# Side-chain substitutions in a minibinder against VapC9

The target was the VapC9 PIN-like domain-containing protein from Parvarchaeum, or possibly a single domain of it.

Target sequence: MNEVVIDTNIMVYCFDNKLDLKVLLDNSLQENFSLVTIKKCMDELIQIKRQDVHKFFLFYGIKIIDFNVYKNTDSSLLEYCKGKKCFLFTEDKDLRNNAIRLGIKTLSLNGRSVKITG

Starting binder, 72 residues: NNIEKKIEKEMEKILKKVKGKINPDQTEKLVDVMAAVLTQRVMHEAGVSLDKKKIFKKAHKKIKKRIKEIMQ

Predicted structure:
Amino acid sequence: MNEVVIDTNIMVYCFDNKLDLKVLLDNSLQENFSLVTIKKCMDELIQIKRQDVHKFFLFYGIKIIDFNVYKNTDSSLLEYCKGKKCFLFTEDKDLRNNAIRLGIKTLSLNGRSVKITG
Amino acid sequence: NNIEKKIEKEMEKILKKVKGKINPDQTEKLVDVMAAVLTQRVMHEAGVSLDKKKIFKKAHKKIKKRIKEIMQ
């Protein structure tokens, strides 16, 4: 089963636009997937004062992986995804470009839909 | 009717999975987002494309009821 790894900004976007992330992805992906994020992304929600988004995703039931190999969140996301059958869902262009260079498939927002990049 | 029963079944199924994860200190905005997301999921799982406002009102009411039960 493919993991879809969610960065902090995607969680904020979905909350602010009241979008169901599972439905959004299910409409765009033709394969089974599981939703995960890393603990650093959840911690970033608190750091940027978005406790509302943090509380929502605990309700939502996203799997939180305690993967803390780098101080930098982007580097931890890349290392988690490296060598795995996964998608990294991000709107950060630098993160996406780095992921593509590492052979990690990425997802990006296309209006109210999702597209596969890389 | 069968569609209304399917909507109710899917809504209760989702709420059962998340009951223990609802924080009792919820803002009105957080409840609105939860209701909107529940509405989307129920409509998707039940194969319904109409009556979004009615489903949202039901979802909102059920979420507020769950919050009151947790606060007890």
């Amino acid at each position: 089963m493919n993991e879809v790894v969610i960065d902090t900004n995607i969680m904020v976007y979905c909350f602010d636009n009241k979008l169901d992330l599972k439905v959004l992805l299910d409409n765009s992906l033709q394969e089974n997937f599981s939703l995960v994020t890393i603990k650093k992304c959840m911690d970033e929600l608190i750091q940027i004062k978005r406790q509302d988004v943090h509380k929502f995703f605990l309700f939502y039931g996203i799997k939180i992986i305690d993967f803390n190999v780098y101080k930098n969140t982007d580097s931890s996301l890349l290392e988690y995804c490296k060598g795995k059958k996964c998608f990294l869902f991000t709107e950060d262009k630098d993160l996406r470009n780095n992921a593509i260079r590492l052979g990690i498939k990425t997802l990006s927002l296309n209006g109210r839909s999702v597209k596969i990049t890389g | 009717n069968n569609i209304e029963k399917k909507i109710e079944k899917e809504m209760e199924k989702i709420l059962k999975k998340v009951k223990g994860k609802i924080n009792p200190d919820q803002t009105e905005k957080l409840v609105d987002v939860m209701a909107a997301v529940l509405t989307q999921r129920v409509m998707h799982e039940a194969g319904v494309s109409l009556d979004k406002k009615k489903i949202f009102k039901k979802a909102h009411k059920k979420i507020k009821k769950r919050i009151k039960e947790i606060m007890q």

The site combined aromatic residues on the target's helices (Phe15, Phe56, Phe59 and Tyr60) with a loop running through Lys18, Leu19 and Asp20. The binder approached it mainly with its second helix, helped by the end of the first helix and the connecting loop.

All structures here were computed, and every reported effect rests on a model's assessment of the predicted interface, not on a measurement. At each step a script made one or more substitutions in the parent sequence, meaning the best design up to that point.

## R41A

The first step, R41A, was predicted to diminish binding sharply. In the starting design, Arg41 on the binder's second helix formed a salt bridge with the target's Asp20, hydrogen-bonded to Tyr60 and lay against Lys22, despite their shared charge. Alanine has neither the reach nor the polar groups for those bonds, which probably explains why the variant could not be placed reliably on the target.

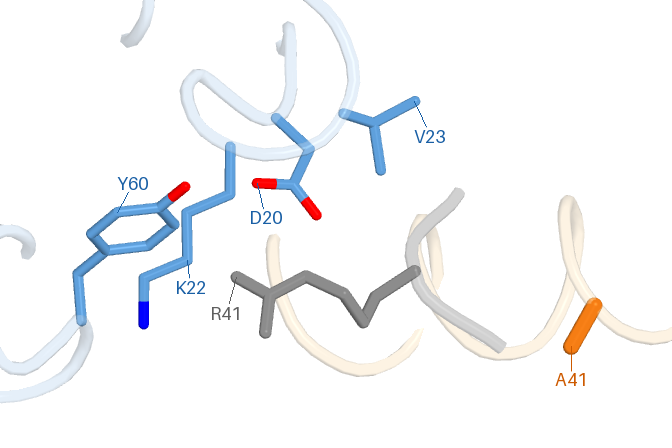
R41A laid onto the parent's pose near Asp20, Lys22 and Tyr60, with the old side chain in gray, the new one in orange and target residues in blue. Dashes in these pictures mark polar contacts in a single prediction; a bond that most other predictions lack is treated as absent in the text.

## R41Q

With R41Q, predicted affinity fell steeply, and the binder's position became uncertain. Glutamine can donate hydrogen bonds, but it is shorter than arginine and cannot form a salt bridge with the target's Asp20. Polarity alone was apparently not enough.

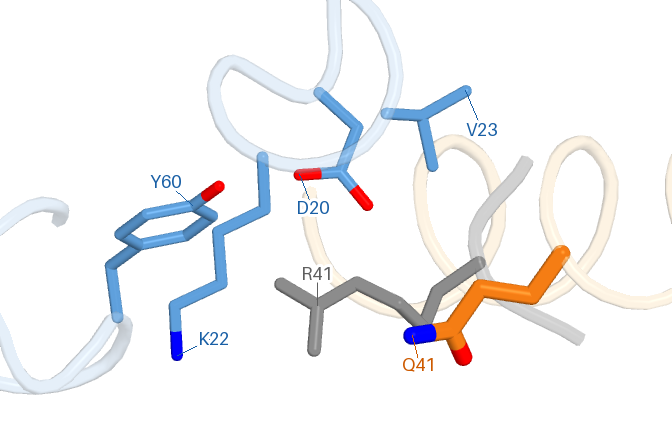
R41Q superimposed on the parent's pose, beside target residues Asp20, Lys22 and Tyr60.

## K21Q/Q40K/R41G

Predicted binding was far weaker for K21Q/Q40K/R41G, which had no dependable placement. In the parent, the binder's Lys21 had rested against the target's Leu58 and Phe59, while Gln40 hydrogen-bonded to the backbone of Lys18 and Asp20. Given the previous steps, losing Arg41 could have been sufficient, so the other substitutions could not be judged.

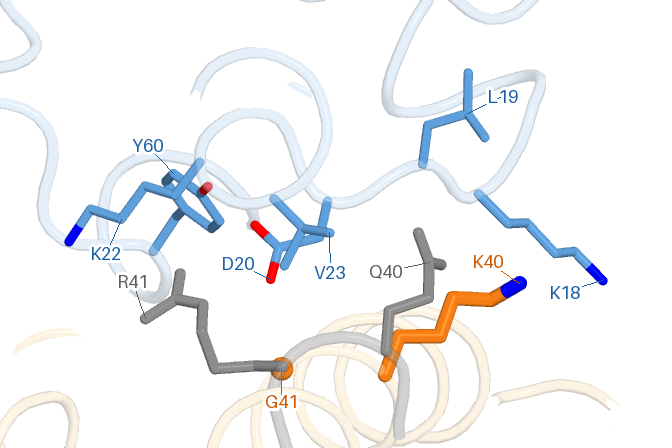
Q40K and R41G laid onto the parent's pose, with target residues Lys18, Leu19, Asp20, Lys22 and Tyr60.

## I14Q

I14Q was predicted to boost binding. Neither isoleucine nor glutamine at this position in the binder's first helix made lasting contact with the target, and the differences appeared elsewhere. The binder's Lys21 gained a hydrogen bond to the backbone of the target's Phe59, and salt bridges formed from binder Lys29 to target Asp52 and from binder Asp32 to target Lys18. Meanwhile, Lys21 left the target's Leu58, and the binder's Asn23 left Lys55.

The substitution may have subtly changed how the helices sat, although the contacts did not reveal how. This variant became the parent sequence.

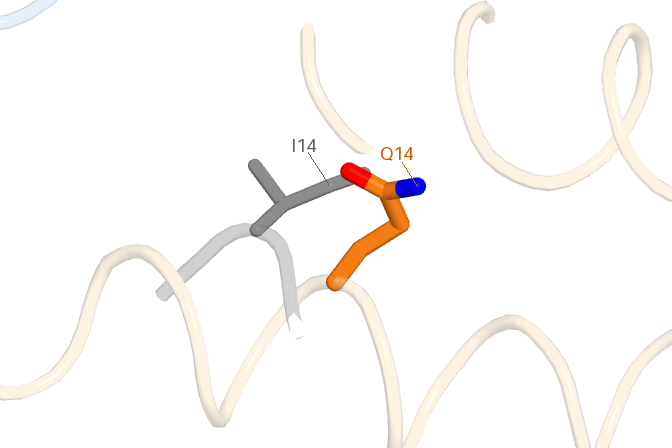
I14Q in close-up, with no target residue near enough to be drawn.

## R41D

Predicted affinity dropped heavily with R41D, and the model could not settle on a bound arrangement. A negative charge might seem a good match for the target's Lys22. However, it also replaced Asp20's salt-bridge partner with a short side chain likely to repel it, and arginine's links to Asp20 and Tyr60 seem to have mattered more.

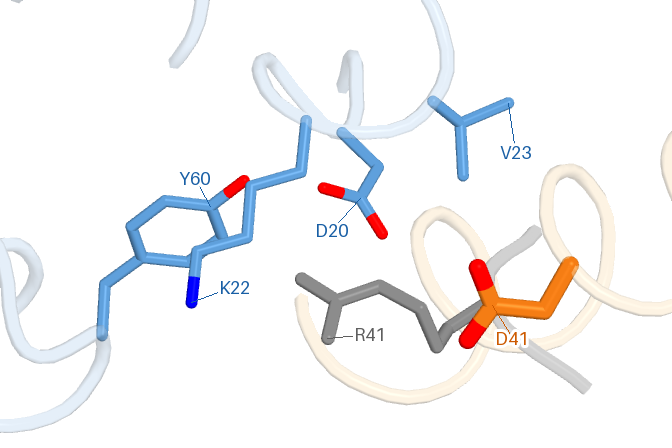
R41D overlaid on the parent's pose among target residues Asp20, Lys22 and Tyr60.

## L30Q

L30Q left predicted binding about the same. Leu30, in the binder's second helix, had nestled against the target's Lys55 and Phe56, whereas glutamine leaned toward Asp52. The binder's Lys29 lost its contacts with Phe15 and Asp52, but its loop engaged the target's Lys55 through Gln26 and the backbone of Asp25. These gains and losses may have cancelled, and the parent was kept.

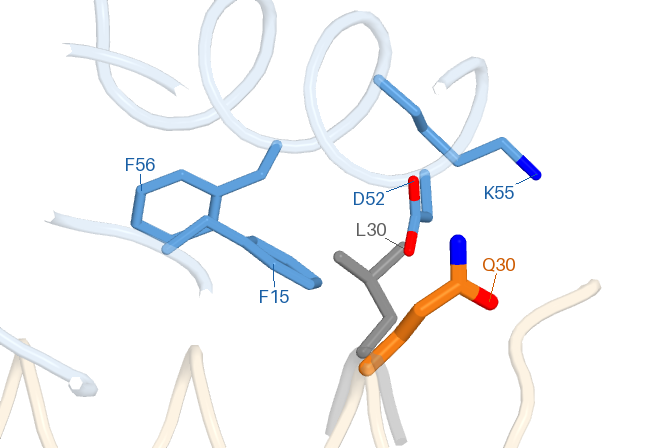
L30Q with target residues Phe15, Asp52, Lys55 and Phe56.

## K29R

Predicted affinity held steady with K29R. The binder's Lys29 had touched the target's Phe15 and paired with Asp52, close to the positive Arg50. Arginine kept the Phe15 contact and exchanged the salt bridge for a hydrogen bond to the backbone of Asp16, now with Lys18 as its positive neighbour. It looked like an even trade and was not carried forward.

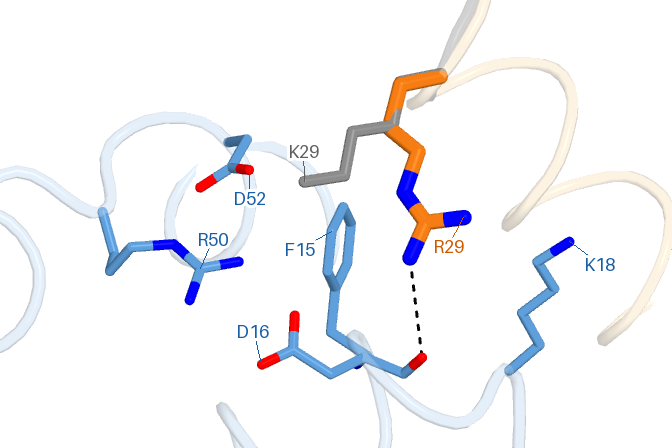
K29R amid target residues Phe15, Asp16, Lys18, Arg50 and Asp52.

## H44Y

H44Y made no appreciable difference to predicted binding. Like the histidine it replaced in the binder's second helix, tyrosine lay against the target's Val23 and Asp26 and hydrogen-bonded to Asp26. Both side chains offer a flat ring with a hydrogen-bond donor, which may be why they were interchangeable. The parent retained His44.

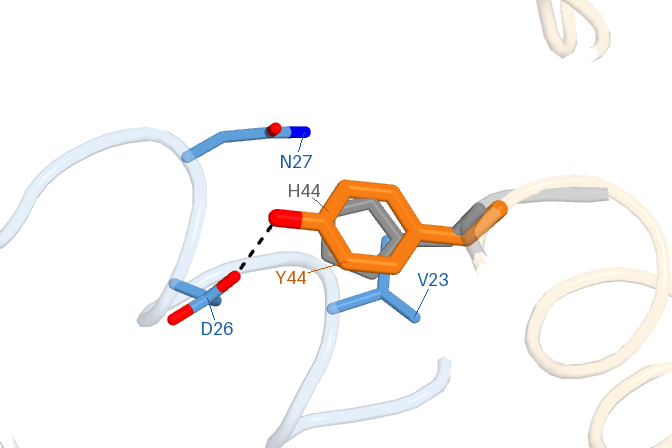
H44Y next to target residues Val23, Asp26 and Asn27.

## K21E/Q40R/R41H

The combination K21E/Q40R/R41H was predicted to diminish binding greatly, leaving the geometry of the complex in doubt. It altered the binder residues that bonded to the target's Phe59 backbone, its Lys18–Asp20 loop and Tyr60. Histidine is shorter than arginine and usually neutral, and a new arginine one position earlier did not rescue this variant. The individual effects could not be separated.

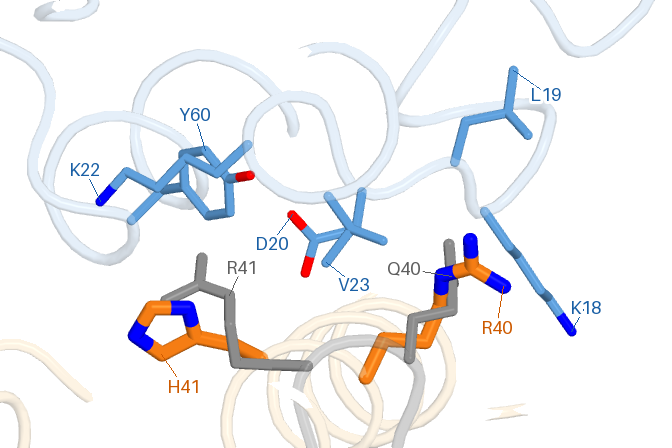
Q40R and R41H with target residues Lys18, Leu19, Asp20, Lys22 and Tyr60.

## L30F/D32N/R41Y

For L30F/D32N/R41Y, predicted binding was much weaker, and no trustworthy complex emerged. The substitutions enlarged the binder side chain facing the target's Lys55 and Phe56 and removed the charges that had paired with Lys18 and Asp20. The loss of Arg41 was again a plausible cause, leaving the merits of Phe30 and Asn32 unknown.

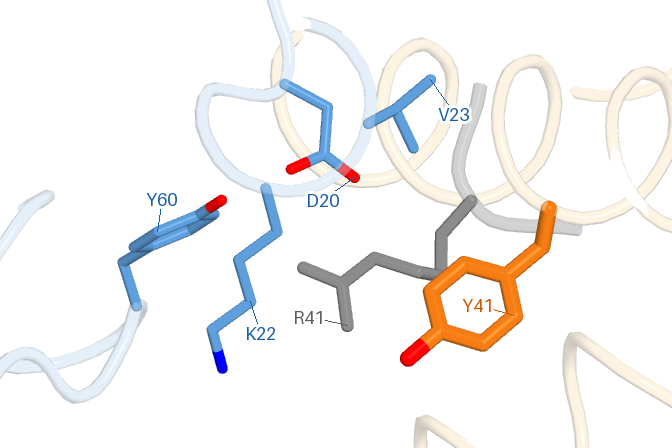
R41Y placed on the parent's pose, near target residues Asp20, Lys22 and Tyr60.

## K21L/K29E/Q40H

Predicted affinity fell a long way with K21L/K29E/Q40H, and the binder's placement was unreliable even with Arg41 intact. Leucine's side chain could not reproduce Lys21's hydrogen bond to the target's Phe59, and glutamate reversed the charge facing Asp52. Histidine may also have been too rigid to reach the backbone of the target's Lys18 and Asp20 as Gln40 had. Any of these could have contributed.

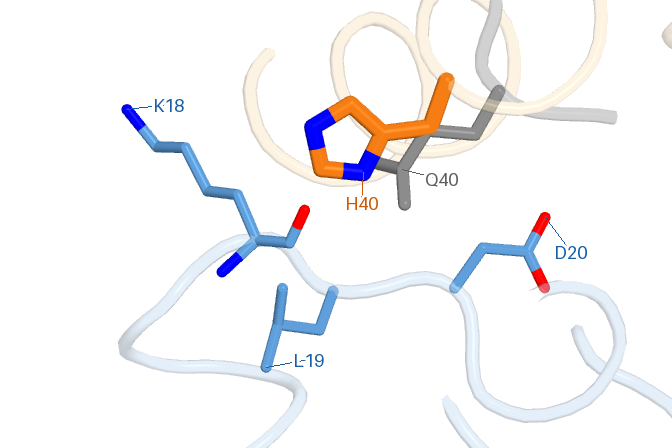
Q40H beside target residues Lys18, Leu19 and Asp20.

## K29W

K29W weakened predicted binding. Tryptophan lay against the target's Phe15 and Lys18 and gave up the salt bridge to Asp52. Arginine had lost that bridge without a penalty, so a better explanation may be that a bulky, rigid ring suited this charged patch less well than a flexible polar side chain.

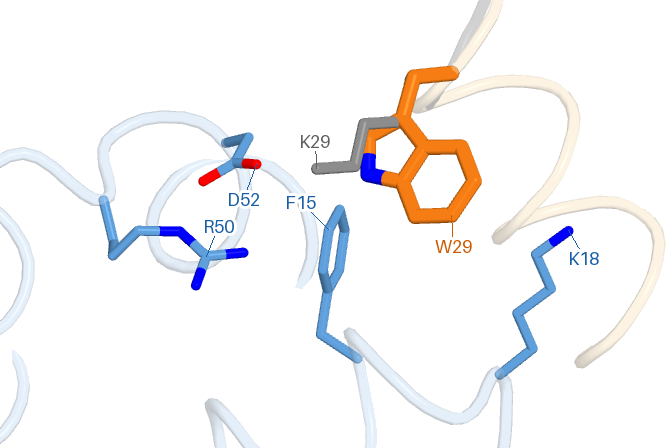
K29W with target residues Phe15, Lys18, Arg50 and Asp52.

## K21R/Q26A/A36S

Predicted affinity rose with K21R/Q26A/A36S. Arg21, in the binder's first helix, lay against the target's Phe59 and hydrogen-bonded to its backbone, just as lysine had. Ser36 in the second helix kept alanine's contact with the target's Lys18, and loop position 26 had no persistent partner before or after.

Arginine's broad guanidinium group might hold a backbone carbonyl more securely, but the contacts did not explain the gain, and no substitution was tested alone. All three joined I14Q in the new parent sequence.

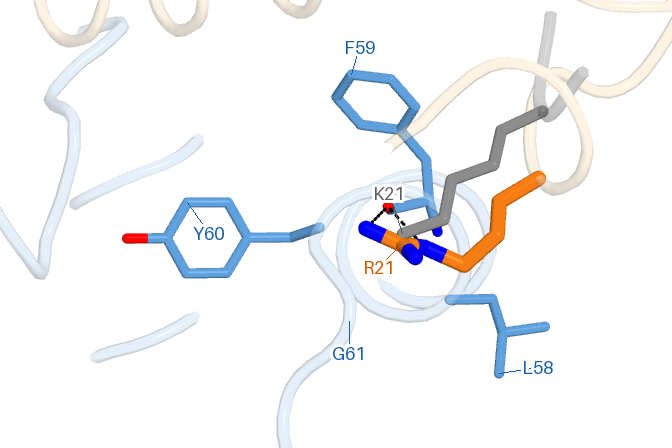
K21R alongside target residues Leu58, Phe59, Tyr60 and Gly61.

## V18I/R21K/Q40L

V18I/R21K/Q40L was predicted to diminish binding substantially. The binder's Ile18 still met the target's Phe59, but the restored Lys21 only grazed it and made no hydrogen bond. Leu40 stayed against the target's Leu19 and Asp20, yet its hydrocarbon side chain could not make glutamine's bonds to the loop backbone.

Since lysine had served at position 21 in earlier parents, Gln40's lost hydrogen bonds were a likely contributor, though this step did not isolate them.

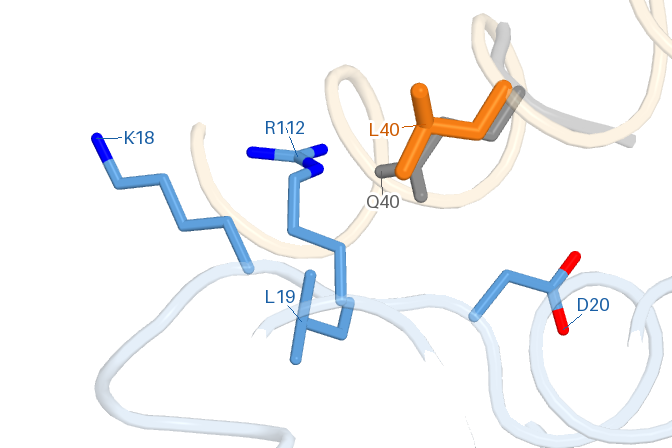
Q40L with target residues Lys18, Leu19, Asp20 and Arg112.

## K29E/L38M/L50P

Predicted binding was essentially unchanged by K29E/L38M/L50P. The binder's Glu29 lost the contact with the target's Phe15 and sat near the like-charged Asp52. Met38 preserved leucine's contact with Phe59, and Pro50, in a binder loop, gave up only a marginal brush with Val23. Elsewhere, the binder's Val37 picked up the target's Lys18.

Unless the other changes compensated, the salt bridge at position 29 was dispensable, which also cast doubt on K29E as the cause of the drop with K21L/K29E/Q40H. The parent stayed in place.

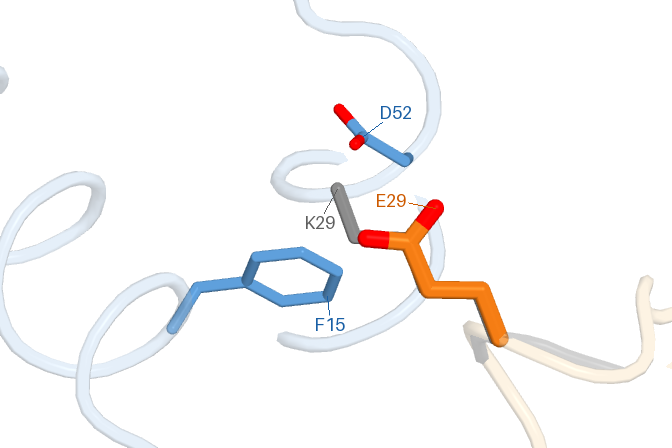
K29E near target residues Phe15 and Asp52.

## V37L

With V37L, predicted affinity fell markedly. Val37, in the binder's second helix, had fitted against the target's Asp20, Phe56 and Tyr60. Leucine kept these contacts and reached Lys18 and Leu19 too, while the binder's Gln40 lost touch with Leu19. The longer side chain probably crowded a space that valine already filled, so touching more of the target did not mean fitting it better.

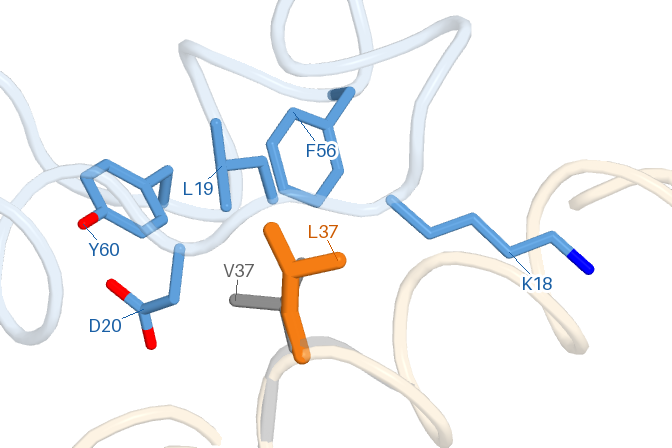
V37L surrounded by target residues Lys18, Leu19, Asp20, Phe56 and Tyr60.

## L30K

Predicted binding was far weaker with L30K. The binder's Leu30 had sat against the target's Lys55 and Phe56, but lysine made only glancing contact with them. Neutral glutamine had been tolerated here, so reduced hydrophobicity was unlikely to be the whole reason. A positive charge beside Lys55 and an aromatic ring was the more plausible problem.

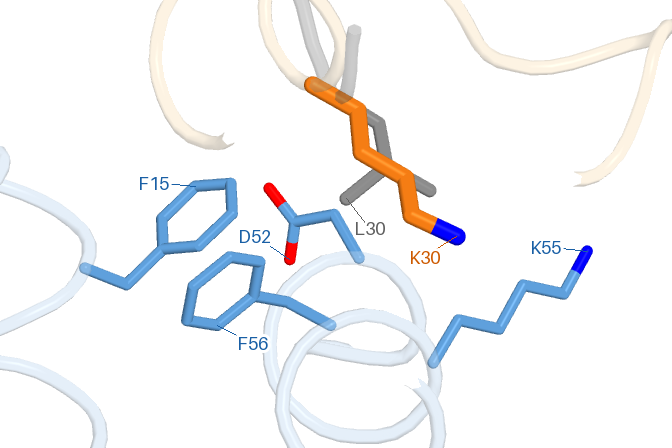
L30K with target residues Phe15, Asp52, Lys55 and Phe56.

## The final design

The best design was I14Q/K21R/Q26A/A36S. Its predicted binding was far stronger than that of the starting binder, and its interface was modelled with confidence.

Final sequence: NNIEKKIEKEMEKQLKKVKGRINPDATEKLVDVMASVLTQRVMHEAGVSLDKKKIFKKAHKKIKKRIKEIMQ

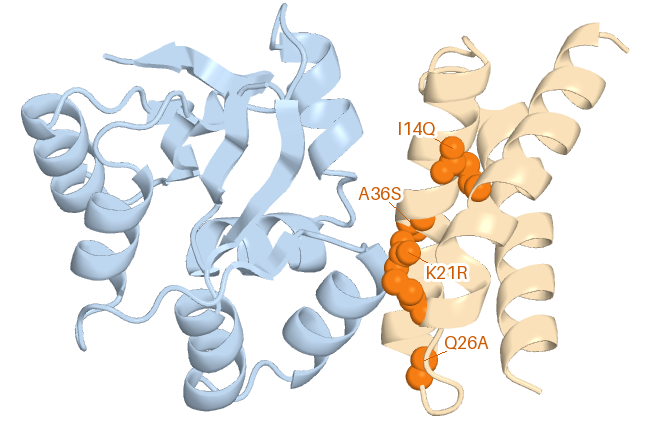
The final complex, with the target in pale blue, the binder in pale orange and side chains that differ from the start as orange spheres.

## What this target wants from a binder

Above all, the predictions favored arginine at binder position 41, bonded to the target's Asp20 and Tyr60. Every variant without it had much weaker predicted binding. Gln40, which hydrogen-bonded to the backbone of the target's Lys18 and Asp20, also looked worth keeping, although it was only ever changed in combination.

At the hydrophobic centre, the models preferred compact valine over leucine at binder position 37, and an uncharged side chain, leucine or glutamine, over lysine at 30. The binder's Val18, Ile22, Val33, Met34 and Leu38 covered the target's aromatic patch, with Arg21 bonding to the Phe59 backbone and Asp32 pairing with Lys18.

The edges allowed more freedom. Binder position 44 accepted histidine or tyrosine against the target's Asp26, and position 29 accepted long, flexible, charged side chains but fared worse with tryptophan. Away from the contact surface, the predictions favored glutamine at 14, and they favored Arg21, Ala26 and Ser36 as a set. The main things they argued against were replacing Arg41, removing Gln40's hydrogen bonds, adding bulk at 37 and placing a positive charge at 30.